# Reading an antibody interface on a pea lipid-transfer protein

The target is non-specific lipid-transfer protein 1 from pea (Pisum sativum): ALSCGTVSADMAPCVTYLQAPNNASPPPPCCAGVKKLLAAATTTPDRQAACNCLKSAAGSIPKLNTNNAAALPGKCGVSIPYKISTSTNCNTVR

The starting binder is an antibody Fv: VH: QVQLQESGPGLVKPSQTLSLTCSFSGFPFDTGSLRLGWIRQPSGKGLEWLAHISANDDAIYNPSLKSRLTISKDTSKNQVSLKITSVTAADTAVYFCARFYLLGPEGDSWGQGTLVTVSS VL: DIQMTQSTSSLSASVGDRVTITCRASQSINNNVNWYQQKPGKAVKLLIYWASNLQSGVPSRFSGSGSGTDYTLTISSLQQEDFATYFCQQSRGGTLTFGQGTKLEIK

A model of the two together, with the target as the first chain:
Amino acid sequence: ALSCGTVSADMAPCVTYLQAPNNASPPPPCCAGVKKLLAAATTTPDRQAACNCLKSAAGSIPKLNTNNAAALPGKCGVSIPYKISTSTNCNTVR
Amino acid sequence: QVQLQESGPGLVKPSQTLSLTCSFSGFPFDTGSLRLGWIRQPSGKGLEWLAHISANDDAIYNPSLKSRLTISKDTSKNQVSLKITSVTAADTAVYFCARFYLLGPEGDSWGQGTLVTVSS
Amino acid sequence: DIQMTQSTSSLSASVGDRVTITCRASQSINNNVNWYQQKPGKAVKLLIYWASNLQSGVPSRFSGSGSGTDYTLTISSLQQEDFATYFCQQSRGGTLTFGQGTKLEIK
């Protein structure tokens, strides 16, 4: 099963982007991590686990830019079935 | 091997400034996902977080104490320092340095602590 | 500010007991709860992060659970080395607050 340790490692390169002003671009290692996380989450339980880990991560980042968090999948050219947000209901993720 | 070592003055008189230093080794302090910070514990009491700082000098302070706190780093010496102004007996505590990962285990490494007593 | 309350300040138990320590947040914190063990003369040790994730090197008899405002640390079979003080801590938004601590003592 997908662990929060794996999710955290994949997303660590994104911290500076998540704390940056609006309209920043995610650095290439950040997008590589996002894509790696998406590829690892192959089942509904995996995607729900990733959702819960990202929800916890979003809650602990100081000065999180919520616009940057919402824009991250699109700026990396991917689609994910859930938002990177403290308010996501991960039980609805399929 | 991660190591964190606190040093401080031991005894400080009321109204003076308390200066603390944390010397660290065994890990790079060069990314924004890693922070170093300070927690204190008065004798027989609970833990109180004071501040933490990233390698990029992004500092976050305990809001109830922020007017008295300054956290800084000196990367050439592998040190993080805390100053607390206008100390009183309420600032008597063991002061700990700790490491925090923003995306993962927070407080995964702590120093042994250094006792500071505020007494006239 | 988010307050963390550990309503039990001390708890007596015997080796082999199952022990549960509770922590309540003053508002929902999305599982941003960590648990620490403190023994005299030793560095504070992280046990559990983000409510239920076991830190590397921590024995599997430790587990964490909870959601919203109510969180627990469980020791499934208490060992002699587990007598210590346990703290919960939240880190919403990068600011940290700790519970008052629960001292676990030999019965």
């Amino acid at each position: 099963a997908l662990s929060c340790g794996t999710v955290s490692a994949d997303m660590a390169p994104c911290v500076t982007y998540l704390q940056a002003p609006n309209n920043a671009s995610p650095p290439p290692p950040c997008c590589a991590g996002v894509k790696k996380l998406l590829a690892a989450a192959t089942t509904t339980p995996d995607r729900q686990a990733a959702c819960n880990c990202l929800k916890s991560a979003a809650g602990s980042i100081p000065k999180l830019n919520t616009n940057n968090a919402a824009a991250l999948p699109g700026k990396c050219g991917v689609s994910i079935p859930y938002k990177i947000s403290t308010s996501t209901n991960c039980n609805t993720v399929r | 091997q991660v190591q964190l070592q606190e040093s401080g003055p031991g005894l400080v008189k009321p109204s003076q400034t308390l200066s603390l230093t944390c010397s660290f080794s065994g890990f790079p302090f060069d990314t924004g996902s890693l922070r170093l910070g300070w927690i204190r514990q008065p004798s027989g009491k609970g833990l109180e977080w004071l501040a933490h700082i990233s390698a990029n000098d992004d500092a976050i302070y305990n809001p109830s104490l922020k007017s008295r706190l300054t956290i800084s780093k000196d990367t050439s010496k592998n040190q993080v320092s805390l100053k607390i102004t206008s100390v009183t007996a309420a600032d008597t505590a063991v002061y700990f340095c700790a490491r925090f990962y923003l995306l993962g285990p927070e407080g995964d490494s702590w120093g042994q602590g250094t006792l500071v007593t505020v007494s006239s | 500010d988010i307050q963390m309350t550990q309503s039990t300040s001390s708890l007596s138990a015997s080796v082999g007991d199952r022990v549960t320590i509770t922590c309540r947040a003053s508002q929902s914190i999305n599982n941003n709860v960590n648990w620490y063990q403190q023994k005299p003369g030793k560095a504070v040790k992280l046990l559990i992060y983000w409510a239920s994730n076991l830190q590397s090197g921590v024995p599997s008899r430790f587990s964490g659970s909870g959601s919203g405002t109510d969180y627990t640390l469980t020791i499934s079979s208490l060992q002699q080395e587990d007598f210590a003080t346990y703290f919960c801590q939240q880190s919403r938004g990068g600011t940290l607050t700790f519970g008052q601590g629960t001292k676990l003592e030999i019965k």

HC and LC mark the binder's heavy and light chains, and residues with neither mark belong to the target. Numbering runs sequentially along each chain.

The site spans two helical stretches of the target, Cys4 to Gln19 and Cys53 to Ser60, plus loop residues Ile61, Pro62, Lys63 and Thr86. Each candidate is compared with the working design, the best one so far. All structures and outcomes here come from computation, not from experiment.

## 1. HC 103 and LC 31, 49 and 50

Does combining HC Leu103 to Arg, LC Asn31 to His, LC Tyr49 to Leu and LC Trp50 to Val enhance affinity? No, predicted affinity is greatly diminished.

HC Leu103, in CDR-H3, rests against Ser8, Met11, Ala12, Val15, Ala57 and Ile61, while LC Trp50 covers Cys4, Ser56 and Ala57. The candidate cannot be placed reliably on the target. Arginine's charge probably suits that greasy patch poorly, although any of the replacements could contribute.

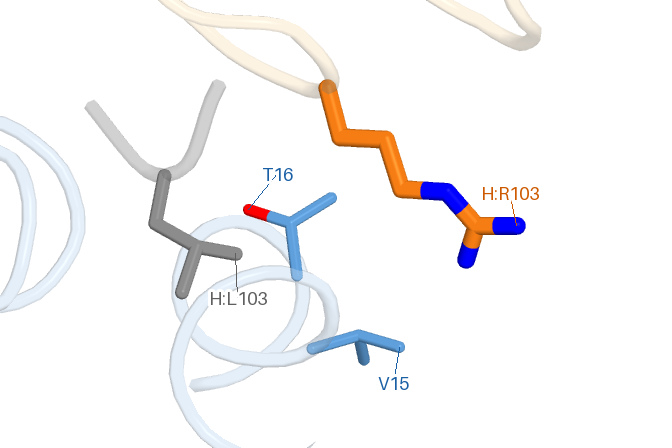
HC Leu103 to Arg, with the old side chain (gray) overlaid on the new pose (side chain in orange) near target Val15 and Thr16 (blue). Dashes in these pictures mark polar contacts in a single prediction; only those that persist from model to model count as bonds in the text.

## 2. HC 33

Is HC Ser33 to Asp tolerated without loss of affinity? Yes, and predicted affinity even improves.

In CDR-H1, serine touches Val15, whereas aspartate also reaches Ala12. Elsewhere, LC Trp50 gains a hydrogen bond to Ser60. A snugger fit along the helix may explain the gain, and this becomes the working design.

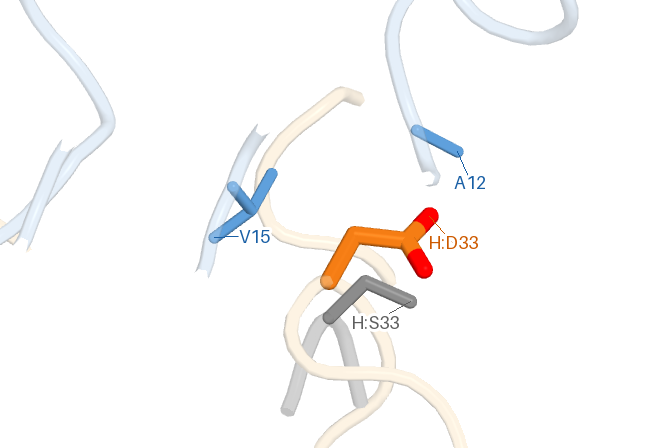
HC Ser33 to Asp beside target Ala12 and Val15.

## 3. HC 58 and 59, LC 30 and 91

Would HC Asp58 to Tyr, HC Ala59 to Tyr, LC Asn30 to Glu and LC Ser91 to Asn together impair recognition? Yes, modelled recognition is severely impaired.

In CDR-H2, HC Asp58 hydrogen-bonds to Gln19; tyrosine bonds to that residue's backbone and leans on Lys63. The binder shifts, forming new contacts but losing the hydrogen bonds from HC Leu103 to Ser8 and LC Asn32 to Ser56. Added bulk may be unseating it.

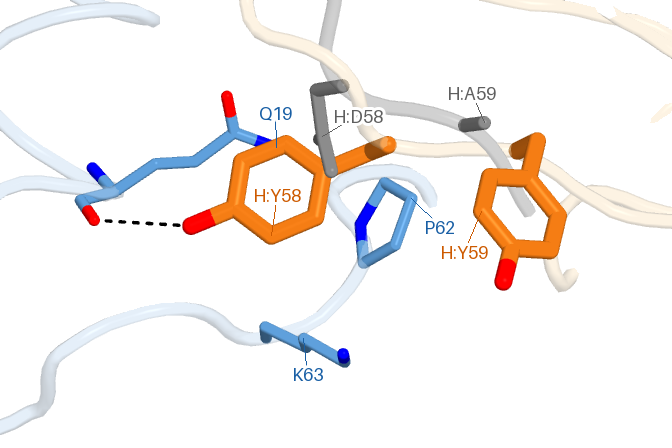
HC Asp58 to Tyr and HC Ala59 to Tyr near target Gln19, Pro62 and Lys63.

## 4. LC 93

Does LC Gly93 to Lys gain or lose affinity? Neither; computed affinity is conserved.

This CDR-L3 residue bonds to Gly59 backbone to backbone, which lysine does too. HC Leu103 loses its hydrogen bond to Ser8 without evident cost. The working design is unchanged.

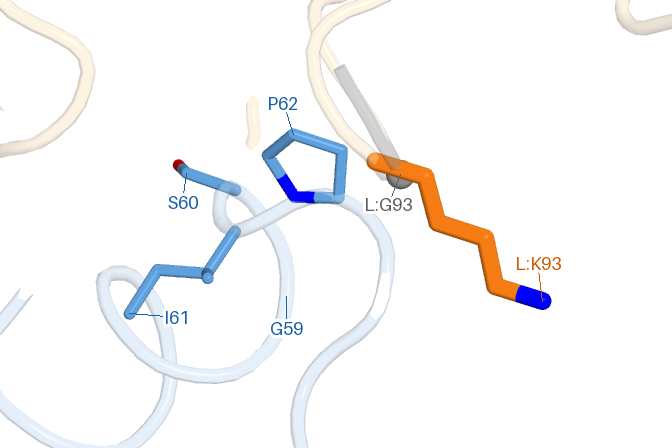
LC Gly93 to Lys beside target Gly59 through Pro62.

## 5. HC 103

Does HC Leu103 to Tyr make the binder stickier? No, it is predicted to be far less sticky.

Leucine nestles among Met11, Val15, Ala57 and Ile61, but with tyrosine no convincing complex emerges. The rigid ring and its hydroxyl are probably too large or too polar for this space.

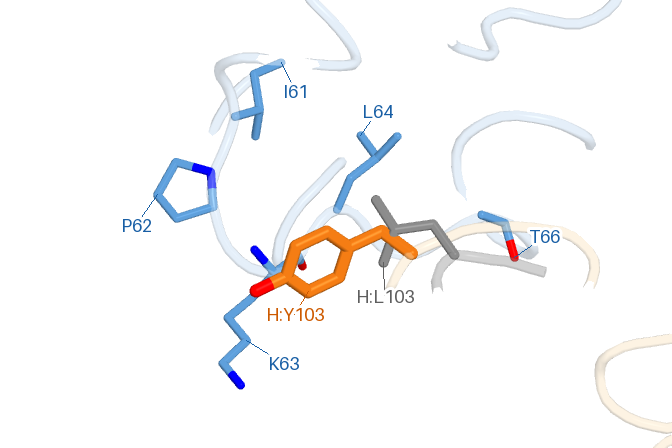
HC Leu103 to Tyr, old binder overlaid on the new pose, near target Ile61 through Leu64 and Thr66.

## 6. HC 36, 55 and 100, LC 93

Is affinity enhanced by HC Leu36 to Val, HC Ala55 to Tyr, HC Phe100 to Val and LC Gly93 to Lys? Yes, predicted affinity is enhanced, and all four are carried forward.

HC Tyr55 now grazes Thr16, HC positions 36 and 100 make no lasting target contact before or after, and LC Lys93 keeps the backbone bond to Gly59. These contacts do not explain the gain, and the lysine alone made no difference earlier.

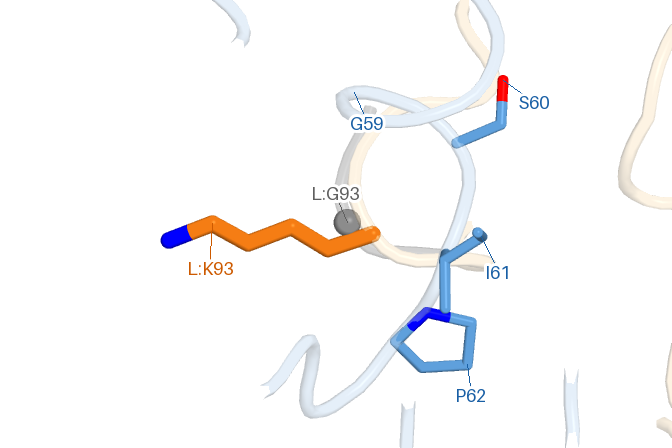
LC Gly93 to Lys with target Gly59 through Pro62.

## 7. HC 28

Can the binder take HC Pro28 to Ser without losing affinity? Yes, with expected affinity unchanged.

Neither residue engages the target from this CDR-H1 position. Packing shifts elsewhere, with HC Pro105 settling against Gly5 and Ser8, but the replacement is not kept.

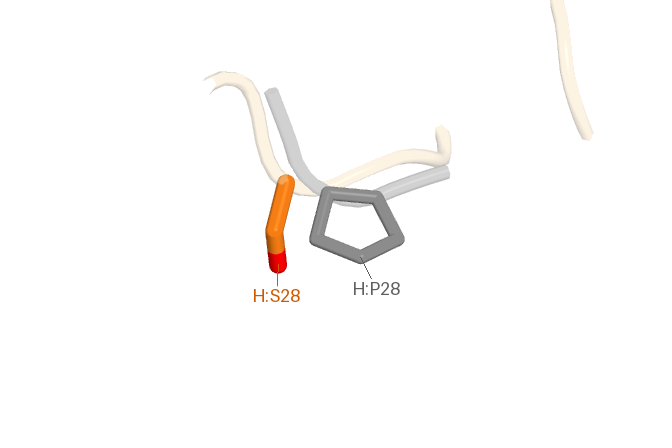
HC Pro28 to Ser, with no target residue near enough to draw.

## 8. HC 32, 60 and 100, LC 93

Would recognition suffer from HC Gly32 to Ser, HC Ile60 to Asp, HC Val100 to Ile and LC Lys93 to Gly? No, modelled recognition stays steady.

HC Asp60 adds a salt bridge to Lys63, and HC Ser32 presses on Val15. Meanwhile, HC Asp33 leaves Val15, and hydrogen bonds from HC Asp58 to Gln19 and LC Asn32 to Ser60 disappear. Gains and losses seem to cancel, and the working design stands.

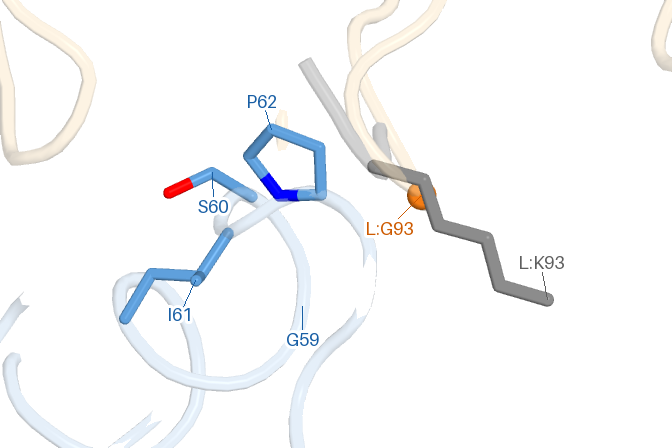
LC Lys93 to Gly beside target Gly59 through Pro62.

## 9. LC 50

Is affinity gained or lost with LC Trp50 to Thr? Neither; predicted affinity holds.

This CDR-L2 tryptophan covers Cys4, Cys53, Ser56 and Ala57 and hydrogen-bonds to Ser60. Threonine retains only Cys4. New backbone hydrogen bonds from HC Gly104 to Ser8 and LC Asn30 to Ser56 may compensate. The working design keeps tryptophan.

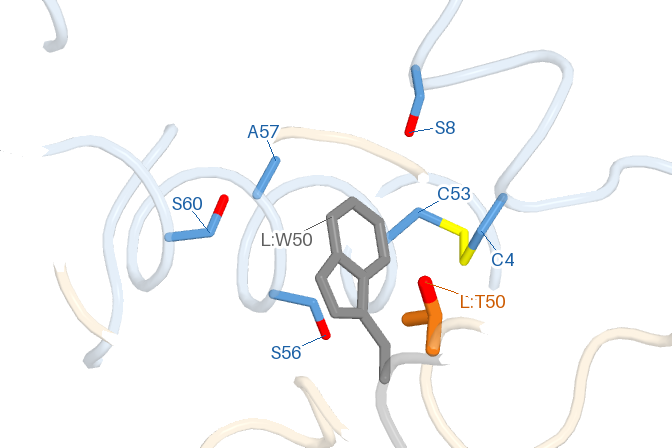
LC Trp50 to Thr among target Cys4, Cys53, Ser56, Ala57 and Ser60.

## 10. LC 93

Does LC Lys93 to Thr make the binder stickier? No, it is computed to be less sticky.

The backbone bond to Gly59 survives, but LC Asn32 comes away from Gly59 and LC Tyr49 from Cys4. Since both glycine and lysine fit here, the trouble may be threonine's branching right beside the backbone.

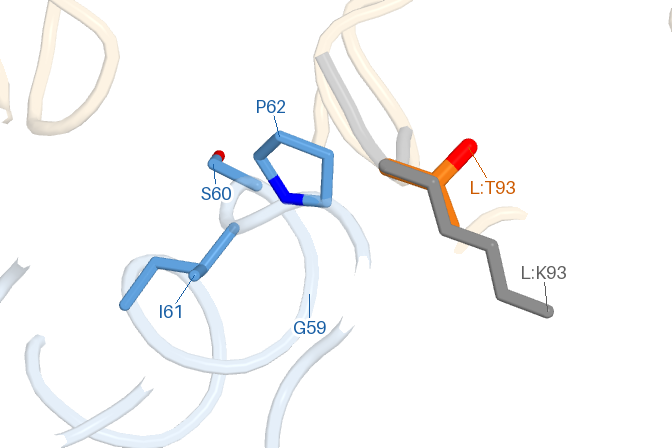
LC Lys93 to Thr beside target Gly59 through Pro62.

## 11. HC 60

Is HC Ile60 to Asp tolerated on its own? Yes, with predicted affinity unchanged.

Both side chains lie against Pro62, and neighboring HC Ala59 gains a backbone hydrogen bond to Lys63. This CDR-H2 contact apparently does not require a hydrophobic residue, though isoleucine stays.

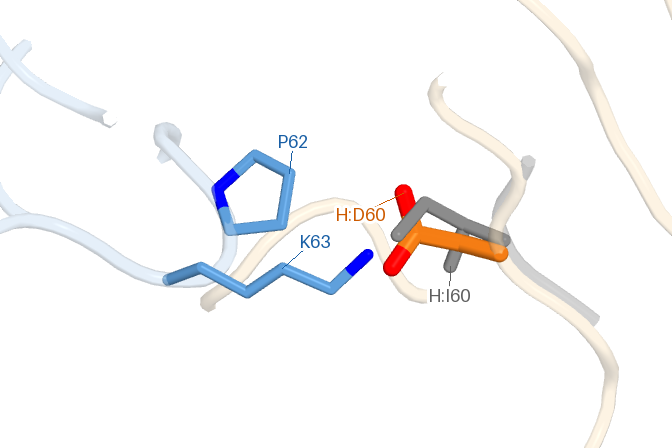
HC Ile60 to Asp near target Pro62 and Lys63.

## 12. LC 94

Would LC Gly94 to Glu impair recognition? Yes, recognition is predicted to be impaired.

Glycine links CDR-L3 to Ser60 through a backbone-to-backbone hydrogen bond. Glutamate gives that up for contact with Pro62, and LC Tyr49 loses its hold on Cys4 and Gly5. Glycine probably permits a close approach that a larger residue prevents.

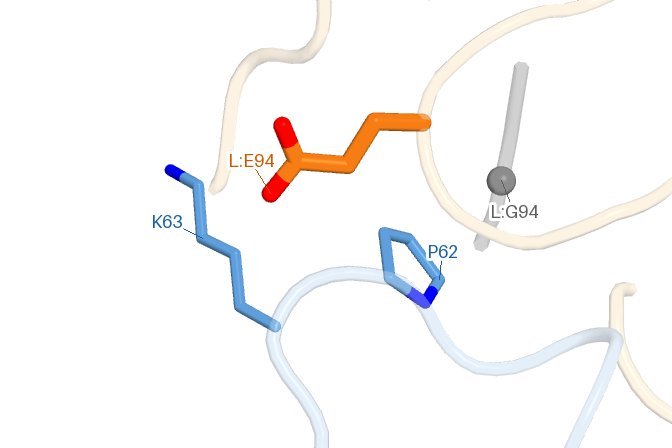
LC Gly94 to Glu, old binder overlaid on the new pose, near target Pro62 and Lys63.

## 13. HC 103

Does HC Leu103 to Asn gain or lose affinity? It loses a great deal of predicted affinity.

Leucine's seat among Met11, Val15 and Ile61 gives way to no dependable binding arrangement. Asparagine is similar in size but polar, which suggests that this patch needs hydrophobic character as well as fit.

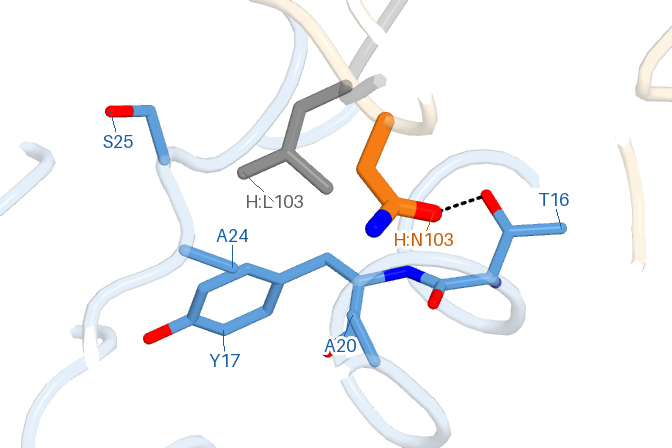
HC Leu103 to Asn, old binder overlaid on the new pose, near target Thr16, Tyr17 and Ala20.

## 14. HC 107

Is the binder stickier with HC Gly107 to Ala? No, it is modelled as about equally sticky.

This CDR-H3 position has no stable target contact either way, so there is presumably room for a methyl group. LC Arg92 meets Gly59 while LC Tyr49 leaves Cys4. Glycine is retained.

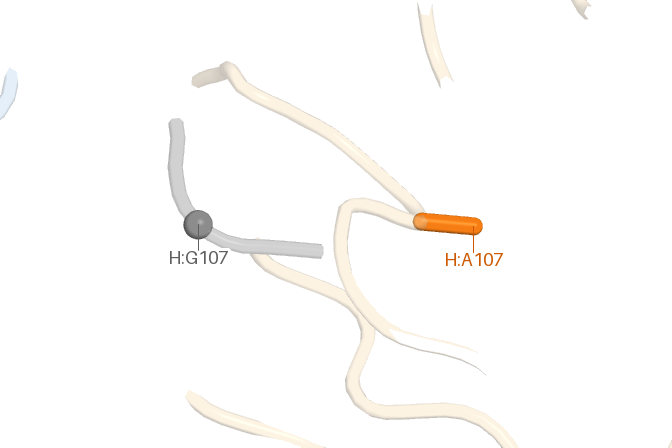
HC Gly107 to Ala, old binder overlaid on the new pose, with no target residue near enough to draw.

## 15. HC 33 and 102, LC 32 and 94

Do HC Asp33 to Phe, HC Leu102 to Trp, LC Asn32 to His and LC Gly94 to Phe enhance affinity? No, computed affinity is sharply diminished.

In the working design, HC Asp33 touches Ala12 and Val15, HC Leu102 touches Pro62, and both LC residues hydrogen-bond to Ser60. With rings at all four positions, the binder's placement is uncertain. Crowding is plausible, but no single replacement can be blamed.

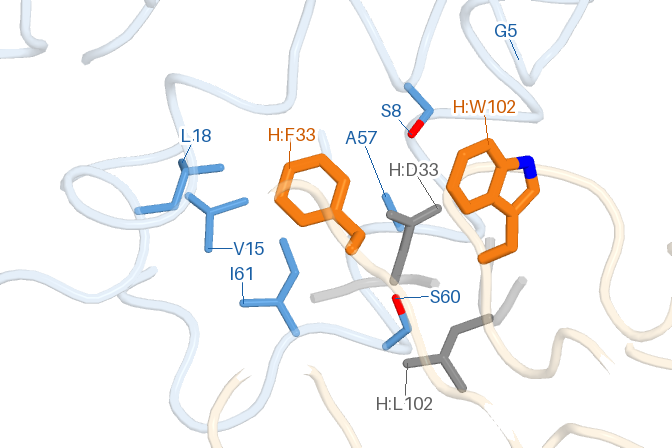
HC Asp33 to Phe and HC Leu102 to Trp, old binder overlaid on the new pose, near target Ser8, Val15, Ser60 and Ile61.

## 16. LC 50

Is LC Trp50 to His tolerated without loss of affinity? Yes, predicted affinity is about the same.

Like threonine, histidine keeps only the Cys4 contact, and LC Asn30 again gains a backbone bond to Ser56. Tryptophan remains in the working design, but its broad footprint appears dispensable.

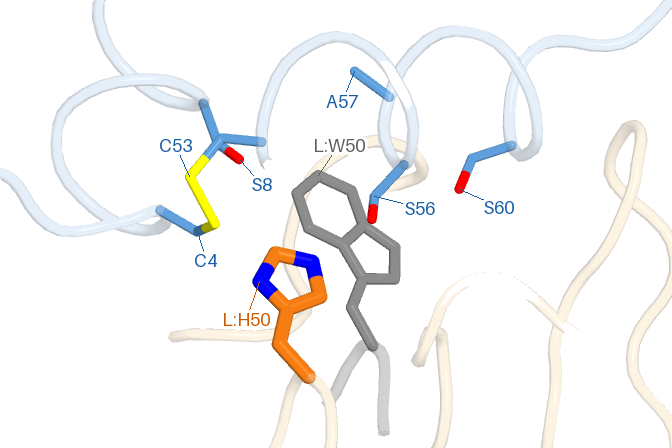
LC Trp50 to His among target Cys4, Cys53, Ser56, Ala57 and Ser60.

## 17. HC 60, 104 and 106, LC 93

Would HC Ile60 to Asp, HC Gly104 to Thr, HC Glu106 to Thr and LC Lys93 to Gly impair recognition? Yes, modelled recognition is impaired.

HC Thr104 presses on Ser8, which glycine only brushes, and HC Leu103 loses its packing there. HC Thr106 drops a faint contact with Gly5, while HC Asp60 forms a salt bridge to Lys63. The HC 60 and LC 93 replacements were tolerated in candidate 8, so suspicion falls on the CDR-H3 threonines.

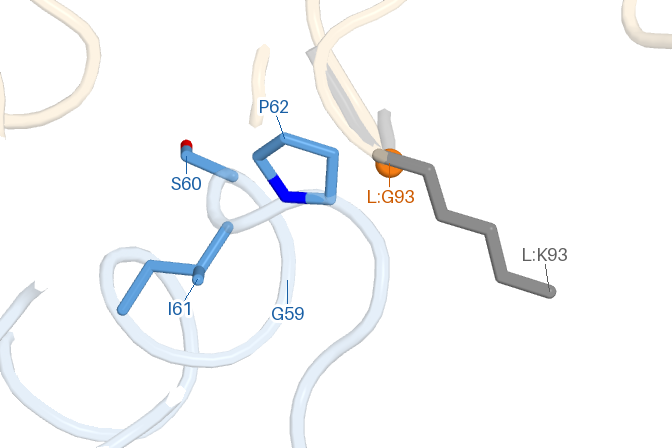
LC Lys93 to Gly with target Gly59 through Pro62.

## 18. HC 105

Does HC Pro105 to Gly gain or lose affinity? It gains slightly in predicted affinity and is carried forward.

Proline makes no persistent target contact, while glycine just brushes Gly5. So light a touch explains little; a more flexible CDR-H3 may settle more easily.

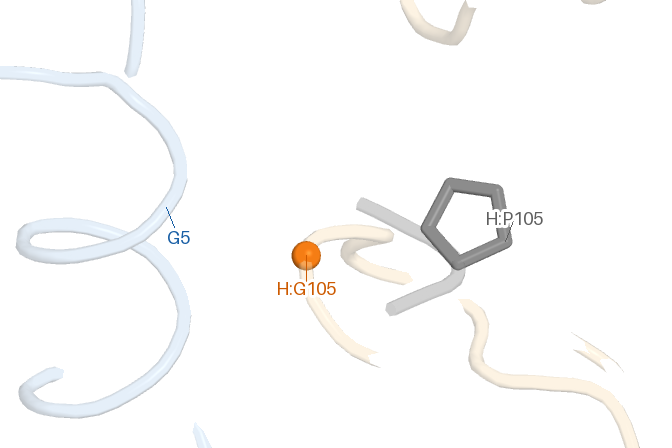
HC Pro105 to Gly, old binder overlaid on the new pose, near target Gly5.

## What this target wants

Candidate 18 is the best overall, with a confidently modelled interface and far better predicted binding than the start. It carries HC Asp33, HC Val36, HC Tyr55, HC Val100, HC Gly105 and LC Lys93.

Its sequence is: VH: QVQLQESGPGLVKPSQTLSLTCSFSGFPFDTGDLRVGWIRQPSGKGLEWLAHISYNDDAIYNPSLKSRLTISKDTSKNQVSLKITSVTAADTAVYFCARVYLLGGEGDSWGQGTLVTVSS VL: DIQMTQSTSSLSASVGDRVTITCRASQSINNNVNWYQQKPGKAVKLLIYWASNLQSGVPSRFSGSGSGTDYTLTISSLQQEDFATYFCQQSRKGTLTFGQGTKLEIK

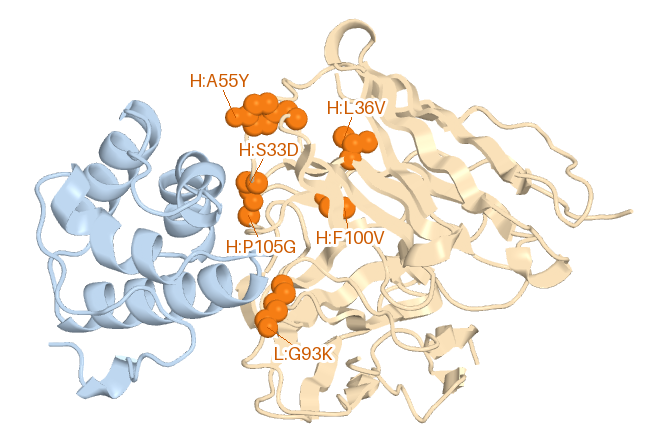
The whole final complex, target pale blue and binder pale orange, with side chains that differ from the start as orange spheres.

Above all, the predictions favor a medium-sized aliphatic side chain at HC 103, where leucine fills the patch around Met11, Val15, Ala57 and Ile61. They also favor close backbone pairing with Gly59 and Ser60, using lysine or glycine at LC 93 and glycine at LC 94.

Around this core, aspartate is preferred to serine at HC 33. HC Asp58 and LC Asn32 supply polar contacts and HC Leu102 rests on Pro62, although none was varied alone. There is more freedom at LC 50, which accepts tryptophan, threonine or histidine, and at HC 60, which accepts isoleucine or aspartate.

The predictions argue against polar or bulky residues at HC 103, threonine at LC 93, glutamate at LC 94, and loading several contact positions with rings at once.